Scientist: The target is a DUF4825 domain-containing protein.

Target sequence: MKKWMYILLLLTVVLSACSSQATEKESDIKGIEDMSLKQLSKHKNSYIGDNGAIGAILSDLPGNVIREYEIVDEKALKVTYGVKENTTYTEEQFDAFWFNEKDTIEKNYLYNALALFILIDNVQQVTLKMNSNDEPSVTFKRQQLEKMFPHSFKEYKDDTALWQKELVDGVVESKEKRQDVYNAFPMQK

Starting binder sequence: MRREDYPDYYVVPYRDADGNLRYYYYFEFEPDEDPDEYDLDRVFPGFLRARYYNYDDGTYYYVYFRP

Predicted starting complex, target first:
Amino acid sequence: MKKWMYILLLLTVVLSACSSQATEKESDIKGIEDMSLKQLSKHKNSYIGDNGAIGAILSDLPGNVIREYEIVDEKALKVTYGVKENTTYTEEQFDAFWFNEKDTIEKNYLYNALALFILIDNVQQVTLKMNSNDEPSVTFKRQQLEKMFPHSFKEYKDDTALWQKELVDGVVESKEKRQDVYNAFPMQK
Amino acid sequence: MRREDYPDYYVVPYRDADGNLRYYYYFEFEPDEDPDEYDLDRVFPGFLRARYYNYDDGTYYYVYFRP
């Protein structure tokens, strides 16, 4: 009885809101070239457990077609990219973005992991994966990853020009420097 | 196989960054339950799903919300 009452109320509200929002949004999936670290930094000082903050960050990052995320023991964040039913993006749009022949997965996974560590103060581990188990995933650990760079994530949080120059331009967009990171944190298949 | 029952749930209001009234929809699960049997994603089209898991007591739940 209680379940039925709540479920009925939820269905009514969800259907009305979803239909309105889903049909009016038409935009390409965000890429790294579309990012503003000034805008992203508005999410700084976020915490695991603040669903609104994590959701907003993930929606503002490149490849922003999120199937789900998982919080484990208030320390680890696992992000699964993929299309859900009745979302803004189609499987074709998702595949065209993520499964490009270039370094798309490597660049976006690393960009997004760095952003998550910089913006979310208490996340200690980030896993990025696709909805399909046949696609690569990666797990980064905050302390190990941070040691690879000349400044701390706290310093990058407070200096978006430094974040852009040293991490985005210097590591994510540098094939050689990006490979150094993935040698330390190998992708899993 | 879909289950005909729905899990226990509750609703928590919040305001998003733009000040709009939104709702978190929490679904709590027994350790031996399979949430996929409820097909909850069809109930919440276009919502983000967060899963929370605590190894200390084996509790877990889904939160559906609009980011």

Colleague: Every structure, and every gain or loss in binding, is computed rather than measured.

Scientist: With the starting binder as the baseline, what does the replacement R49S do?

Colleague: Predicted binding is reduced. Arg49, on the binder's third strand, pairs its backbone with target Tyr69 and forms a salt bridge with target Glu68. The mutant has no reliable pose, but serine is short and uncharged, so losing that bridge is a likely cause.

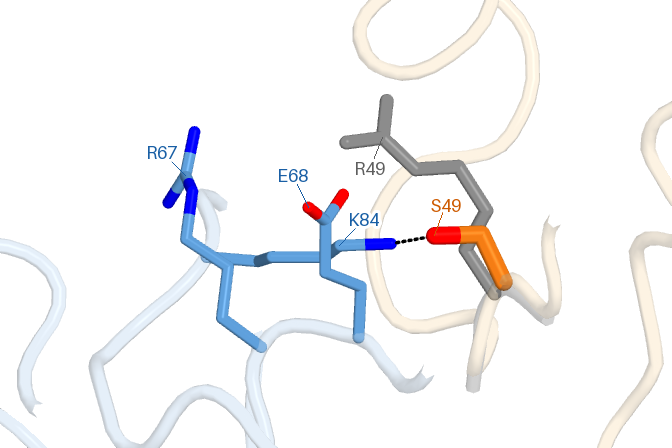
R49S with target Arg67, Glu68 and Lys84; close-ups show the old side chain in gray, the new one in orange and target residues in blue. Here and below, any dashes link polar atoms that lie close in one sampled model; the text follows the consensus of the predictions, so the two can differ.

Scientist: What about F65Y, on the binder's fourth strand?

Colleague: Computed binding goes down. Binder Phe65 rests against target Asn51, Gly55 and Tyr69. Tyrosine adds only a hydroxyl, which may lack room or a hydrogen-bond partner there, although the mutant's placement is too uncertain to tell.

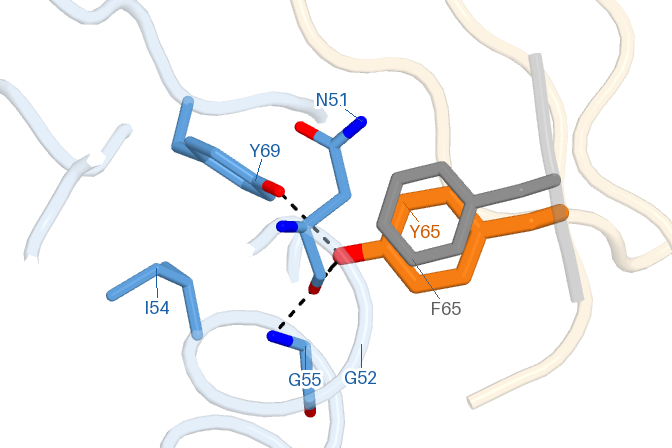
F65Y with target Asn51, Gly55 and Tyr69.

Scientist: And V63N, on the same strand?

Colleague: It is predicted to be damaging. Binder Val63 only grazes target Asn51, and no dependable complex emerges for the mutant, so contacts explain little. Asparagine suits strands less well than valine and may unsettle the binder's sheet.

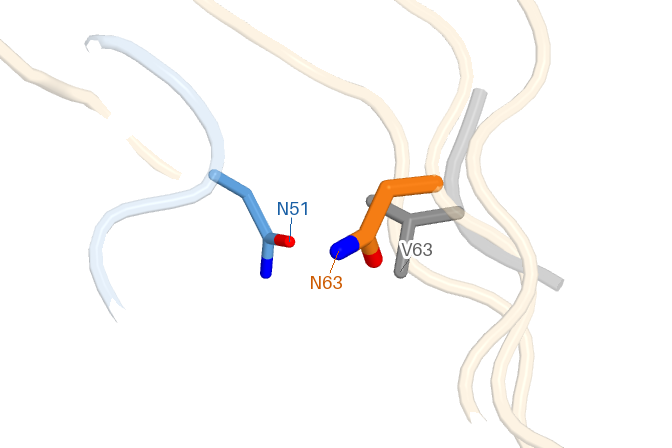
V63N beside target Asn51.

Scientist: How does Y24R fare, on the second strand?

Colleague: The modelled interaction gets weaker. Binder Tyr24 lies against target Asn51 and hydrogen-bonds to the backbone of target Gly52. Where arginine would sit is unclear, but a flexible, charged chain probably cannot reproduce that fit against the helix.

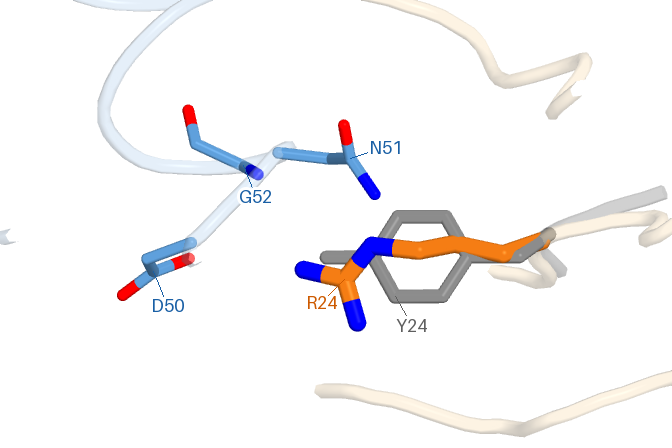
Y24R with target Asp50, Asn51 and Gly52.

Scientist: What happens with G46I/N54K?

Colleague: This mutant is expected to be a weaker binder. In the binder, loop residue Gly46 skims target Cys18, Glu85, Asn86 and Thr87, while Asn54 on the third strand just reaches target Asp73. Isoleucine might restrict the loop, but the mutant's pose is unresolved and neither replacement is tested alone. The starting sequence remains the baseline.

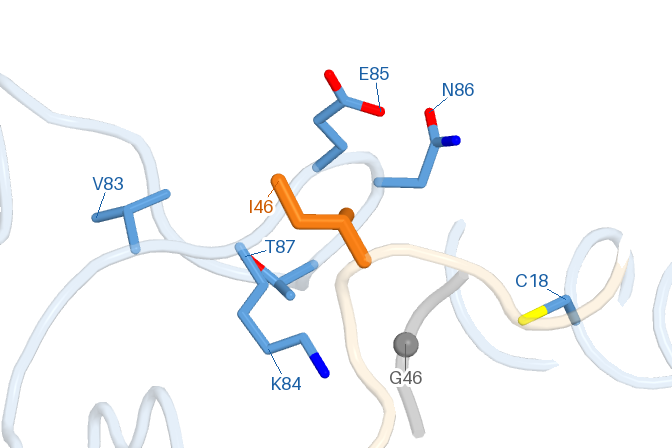
G46I laid onto the earlier pose, with target Cys18, Glu85, Asn86 and Thr87.

Scientist: What does Y52Q do on the third strand?

Colleague: Predicted binding is improved, and this becomes the baseline. Binder Tyr52 touches target Gly49, Asn51 and Ile71, with a hydrogen bond to Asn51. Glutamine keeps only the Ile71 contact. As the pose shifts, binder Tyr14 meets target Gly52 and binder Arg51 gains a salt bridge to target Glu68, while binder Tyr25 and Pro45 leave target Leu10 and Val14, respectively. The slimmer side chain may let the binder settle better overall.

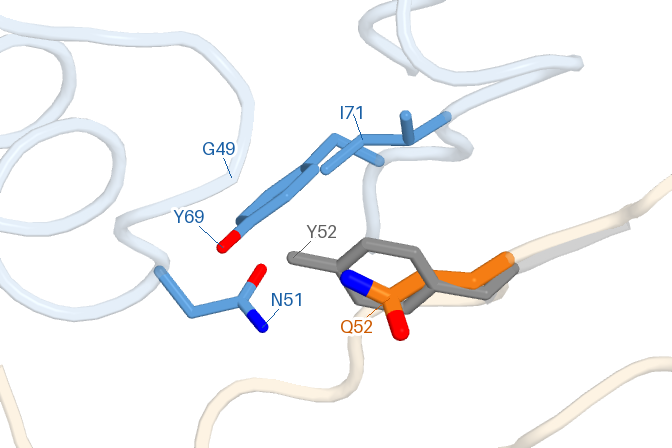
Y52Q with target Gly49, Asn51, Tyr69 and Ile71.

Scientist: And L48M, earlier along that strand?

Colleague: Computed binding goes up, so the replacement is kept. Binder Leu48 sits against target Ile66 and Tyr69; methionine retains both and also reaches Gly55 on the target's helix. Its longer, unbranched chain seems to fill this nonpolar patch better. Binder Phe65 also picks up target Gly52, though binder Arg49 comes close to the similarly charged target Arg67.

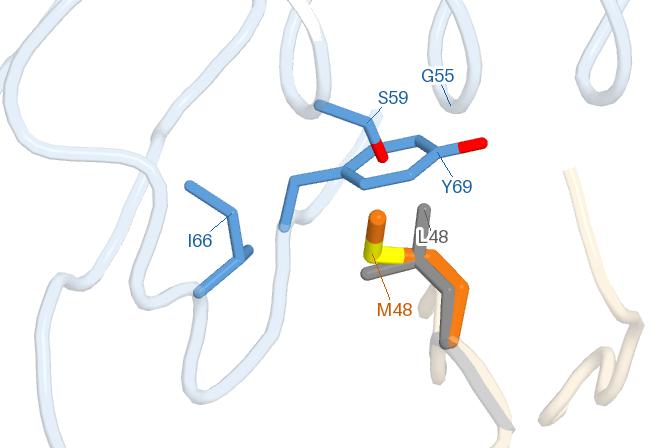
L48M, with the old binder laid onto the new pose, beside target Gly55, Ile66 and Tyr69.

Scientist: What about F47L/Y55Q, in the loops flanking that strand?

Colleague: The pair is predicted to be advantageous, and both join the baseline. Binder residue 47 keeps its backbone hydrogen bond to target Lys84. Binder residue 55 still touches target Val72 and keeps its backbone bond to target Asp73, but stops packing against that aspartate.

The binder repositions: its Tyr53 meets target Val72, its Arg49 moves away from target Arg67, and its Pro45 and Arg51 lose packing with target Asn86 and Glu68, respectively. Neither replacement can be credited alone.

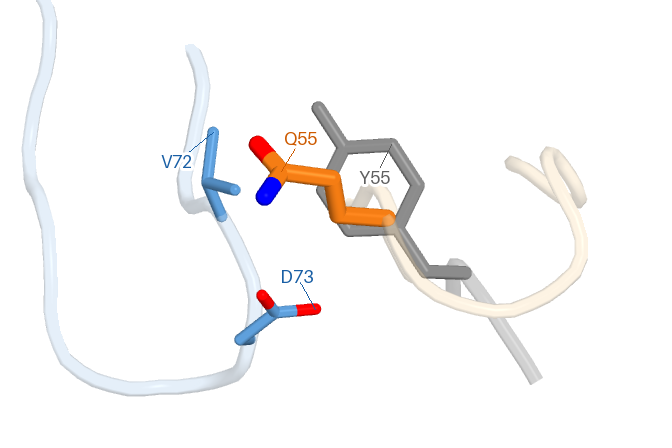
Y55Q with target Val72 and Asp73.

Scientist: How does Y24T compare with that baseline?

Colleague: Predicted binding is sharply reduced. Binder Tyr24 covers target Asn51 and Gly52 and bonds to the latter's backbone, whereas threonine makes no lasting contact. The pose moves, and binder Tyr14 loses target Gly52 too. Taken with the arginine result, this suggests that the site needs both tyrosine's ring and the reach of its hydroxyl.

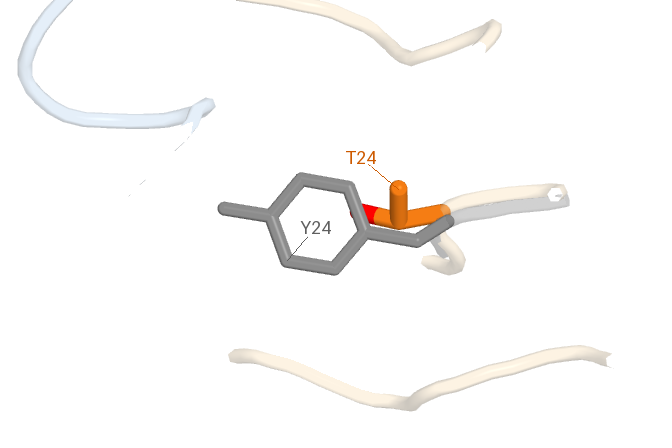
Y24T, with the old binder laid onto the new pose and no target residue near enough to draw.

Scientist: What does F65W do?

Colleague: The modelled interaction gets much weaker. The mutant cannot be placed with confidence, but tryptophan may be too bulky for the space that binder Phe65 occupies against target Asn51, Gly55 and Tyr69.

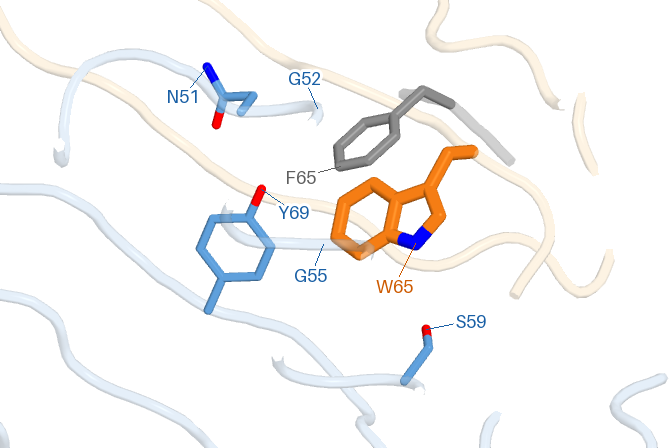
F65W with target Asn51, Gly55, Ser59 and Tyr69.

Scientist: And F65L?

Colleague: Computed binding goes down steeply. Leucine keeps target Gly55 but loses target Asn51 and Tyr69. In the altered pose, binder Tyr24 loses its hydrogen bond to target Gly52, and binder Pro67 leaves target Gly55. New contacts, including binder Val63 with target Asn51, apparently do not compensate. Phenylalanine seems to fit better than either larger or smaller side chains.

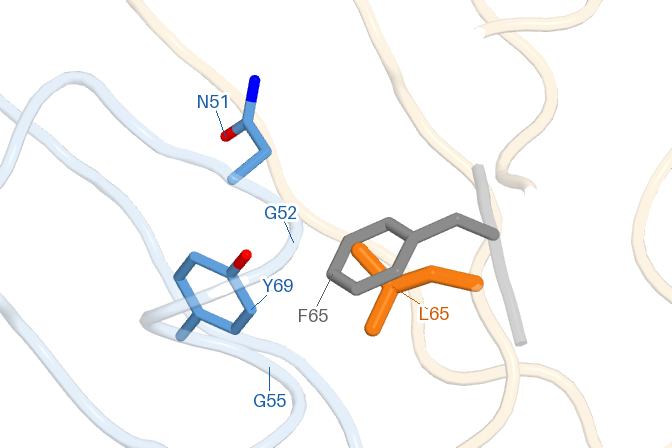
F65L with target Asn51, Gly52, Gly55 and Tyr69.

Scientist: What is the effect of Q55E?

Colleague: It is predicted to be damaging. Like binder Gln55, glutamate touches target Val72 and makes a backbone hydrogen bond to target Asp73. With the pose shifted, it also presses against that aspartate, and repulsion between the negative charges is the likely cost.

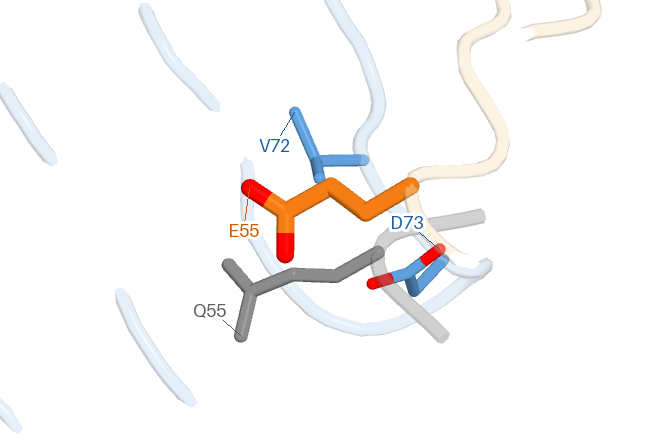
Q55E, with the old binder laid onto the new pose, beside target Val72 and Asp73.

Scientist: What about D36R, in a binder loop?

Colleague: This mutant is expected to be a far weaker binder. Binder Asp36 only brushes target Arg67, and arginine finds no steady partner. Elsewhere, binder Arg49 approaches target Arg67 and binder Gln55 leans on target Asp73. Reversing a negative charge near the target's arginine may be unfavorable, but the contacts do not explain so large a loss.

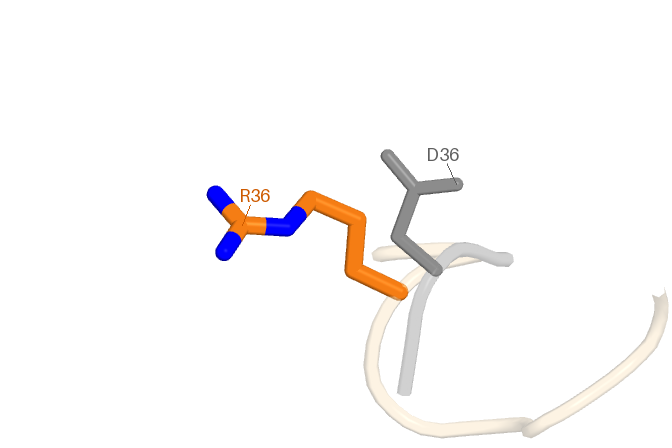
D36R, with the old binder laid onto the new pose and no target residue within drawing distance.

Scientist: How does Y53W fare, on the third strand?

Colleague: Predicted binding is reduced. Tryptophan preserves binder Tyr53's backbone pairing with target Ile71 and Asp73, along with its contact with target Val72. The contacts therefore offer no explanation.

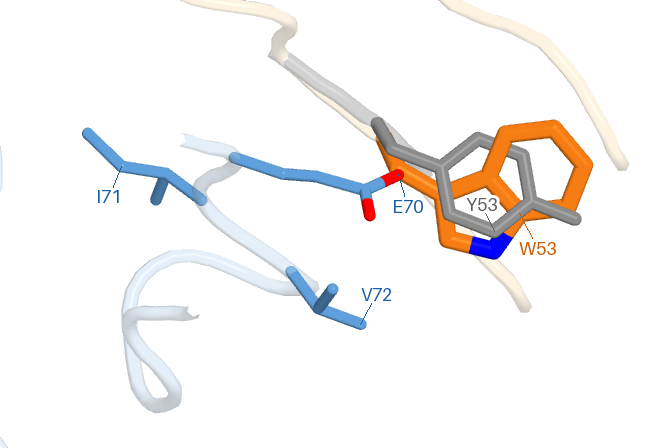
Y53W with target Glu70, Ile71 and Val72.

Scientist: And M48N?

Colleague: It is predicted to be severely damaging. Binder Met48 spans target Gly55, Ile66 and Tyr69, and the mutant has no trustworthy pose. Asparagine is probably too short and polar for a patch that accommodates leucine and favors methionine.

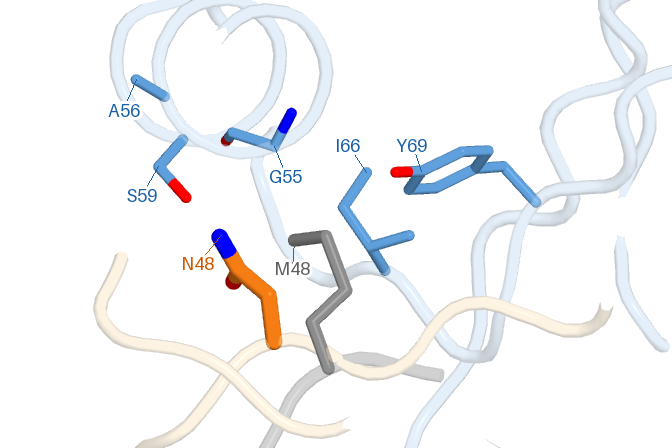
M48N laid onto the earlier pose, with target Gly55, Ile66 and Tyr69.

Scientist: What happens with Y53F?

Colleague: The modelled interaction gets far weaker. Binder residue 53 still touches target Val72 and pairs with target Ile71, but the pose shifts and its backbone bond to target Asp73 disappears. Binder Arg49 also nears target Arg67. Shorter strand pairing may contribute, though it is unclear why removing a hydroxyl would cause it.

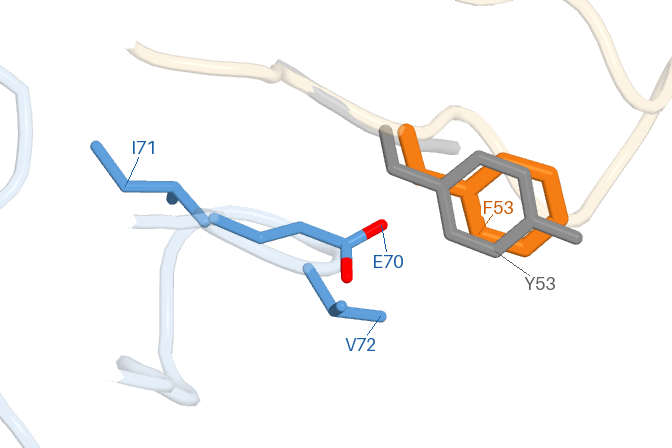
Y53F with target Glu70, Ile71 and Val72.

Scientist: What does D36E/Y60L/R66K do?

Colleague: Computed binding goes up, and all three are carried forward. In the binder, loop residue 36 loses its faint contact with target Arg67, while residue 60 on the fourth strand and loop residue 66 have no persistent target contact before or after.

The pose adjusts so that binder Asp41 forms a salt bridge with target Arg67 and binder Arg51 rests against target Glu68. Meanwhile, binder Arg49 approaches target Arg67 and binder Tyr53 leaves target Val72. The benefit appears indirect and cannot be assigned to any one replacement.

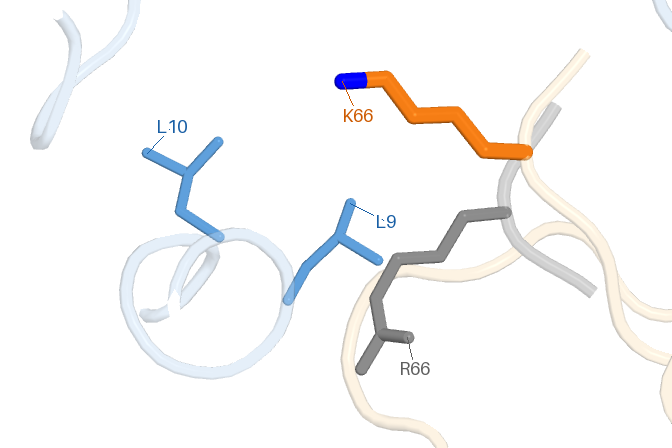
R66K with target Leu9 and Leu10.

Scientist: Which design is best overall?

Colleague: The one carrying D36E/F47L/L48M/Y52Q/Y55Q/Y60L/R66K. Its interface is confidently modelled, and it is expected to be a much stronger binder than the starting design.

Final binder sequence: MRREDYPDYYVVPYRDADGNLRYYYYFEFEPDEDPEEYDLDRVFPGLMRARQYNQDDGTLYYVYFKP

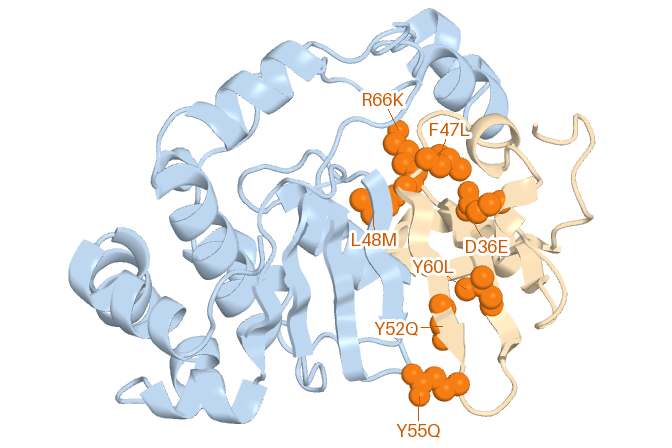
The whole final complex, with the target in pale blue, the binder in pale orange and side chains that differ from the start as orange spheres.

Scientist: So what does this target want from a binder?

Colleague: The predictions favor a strand whose backbone, at binder positions 49, 51 and 53, pairs with target Tyr69, Ile71 and Asp73. Along it, binder Arg49 and Arg51 supply positive charges for target Glu68 and Glu70. Glutamine is preferred to tyrosine at binder position 52, and tyrosine to phenylalanine or tryptophan at 53.

Around the target's helix, they favor a close fit: flexible, nonpolar binder Met48, the plain ring of binder Phe65, and binder Tyr24 with its hydrogen bond to target Gly52. In the loops, binder Asp41 bridges to target Arg67 and Lys84, and neutral binder Gln55 hydrogen-bonds to target Asp73.

On the binder, the predictions argue against short polar side chains at 24, 48, 49 and 63, arginine at 24 or 36, a larger or smaller residue at 65, and a negative charge at 55.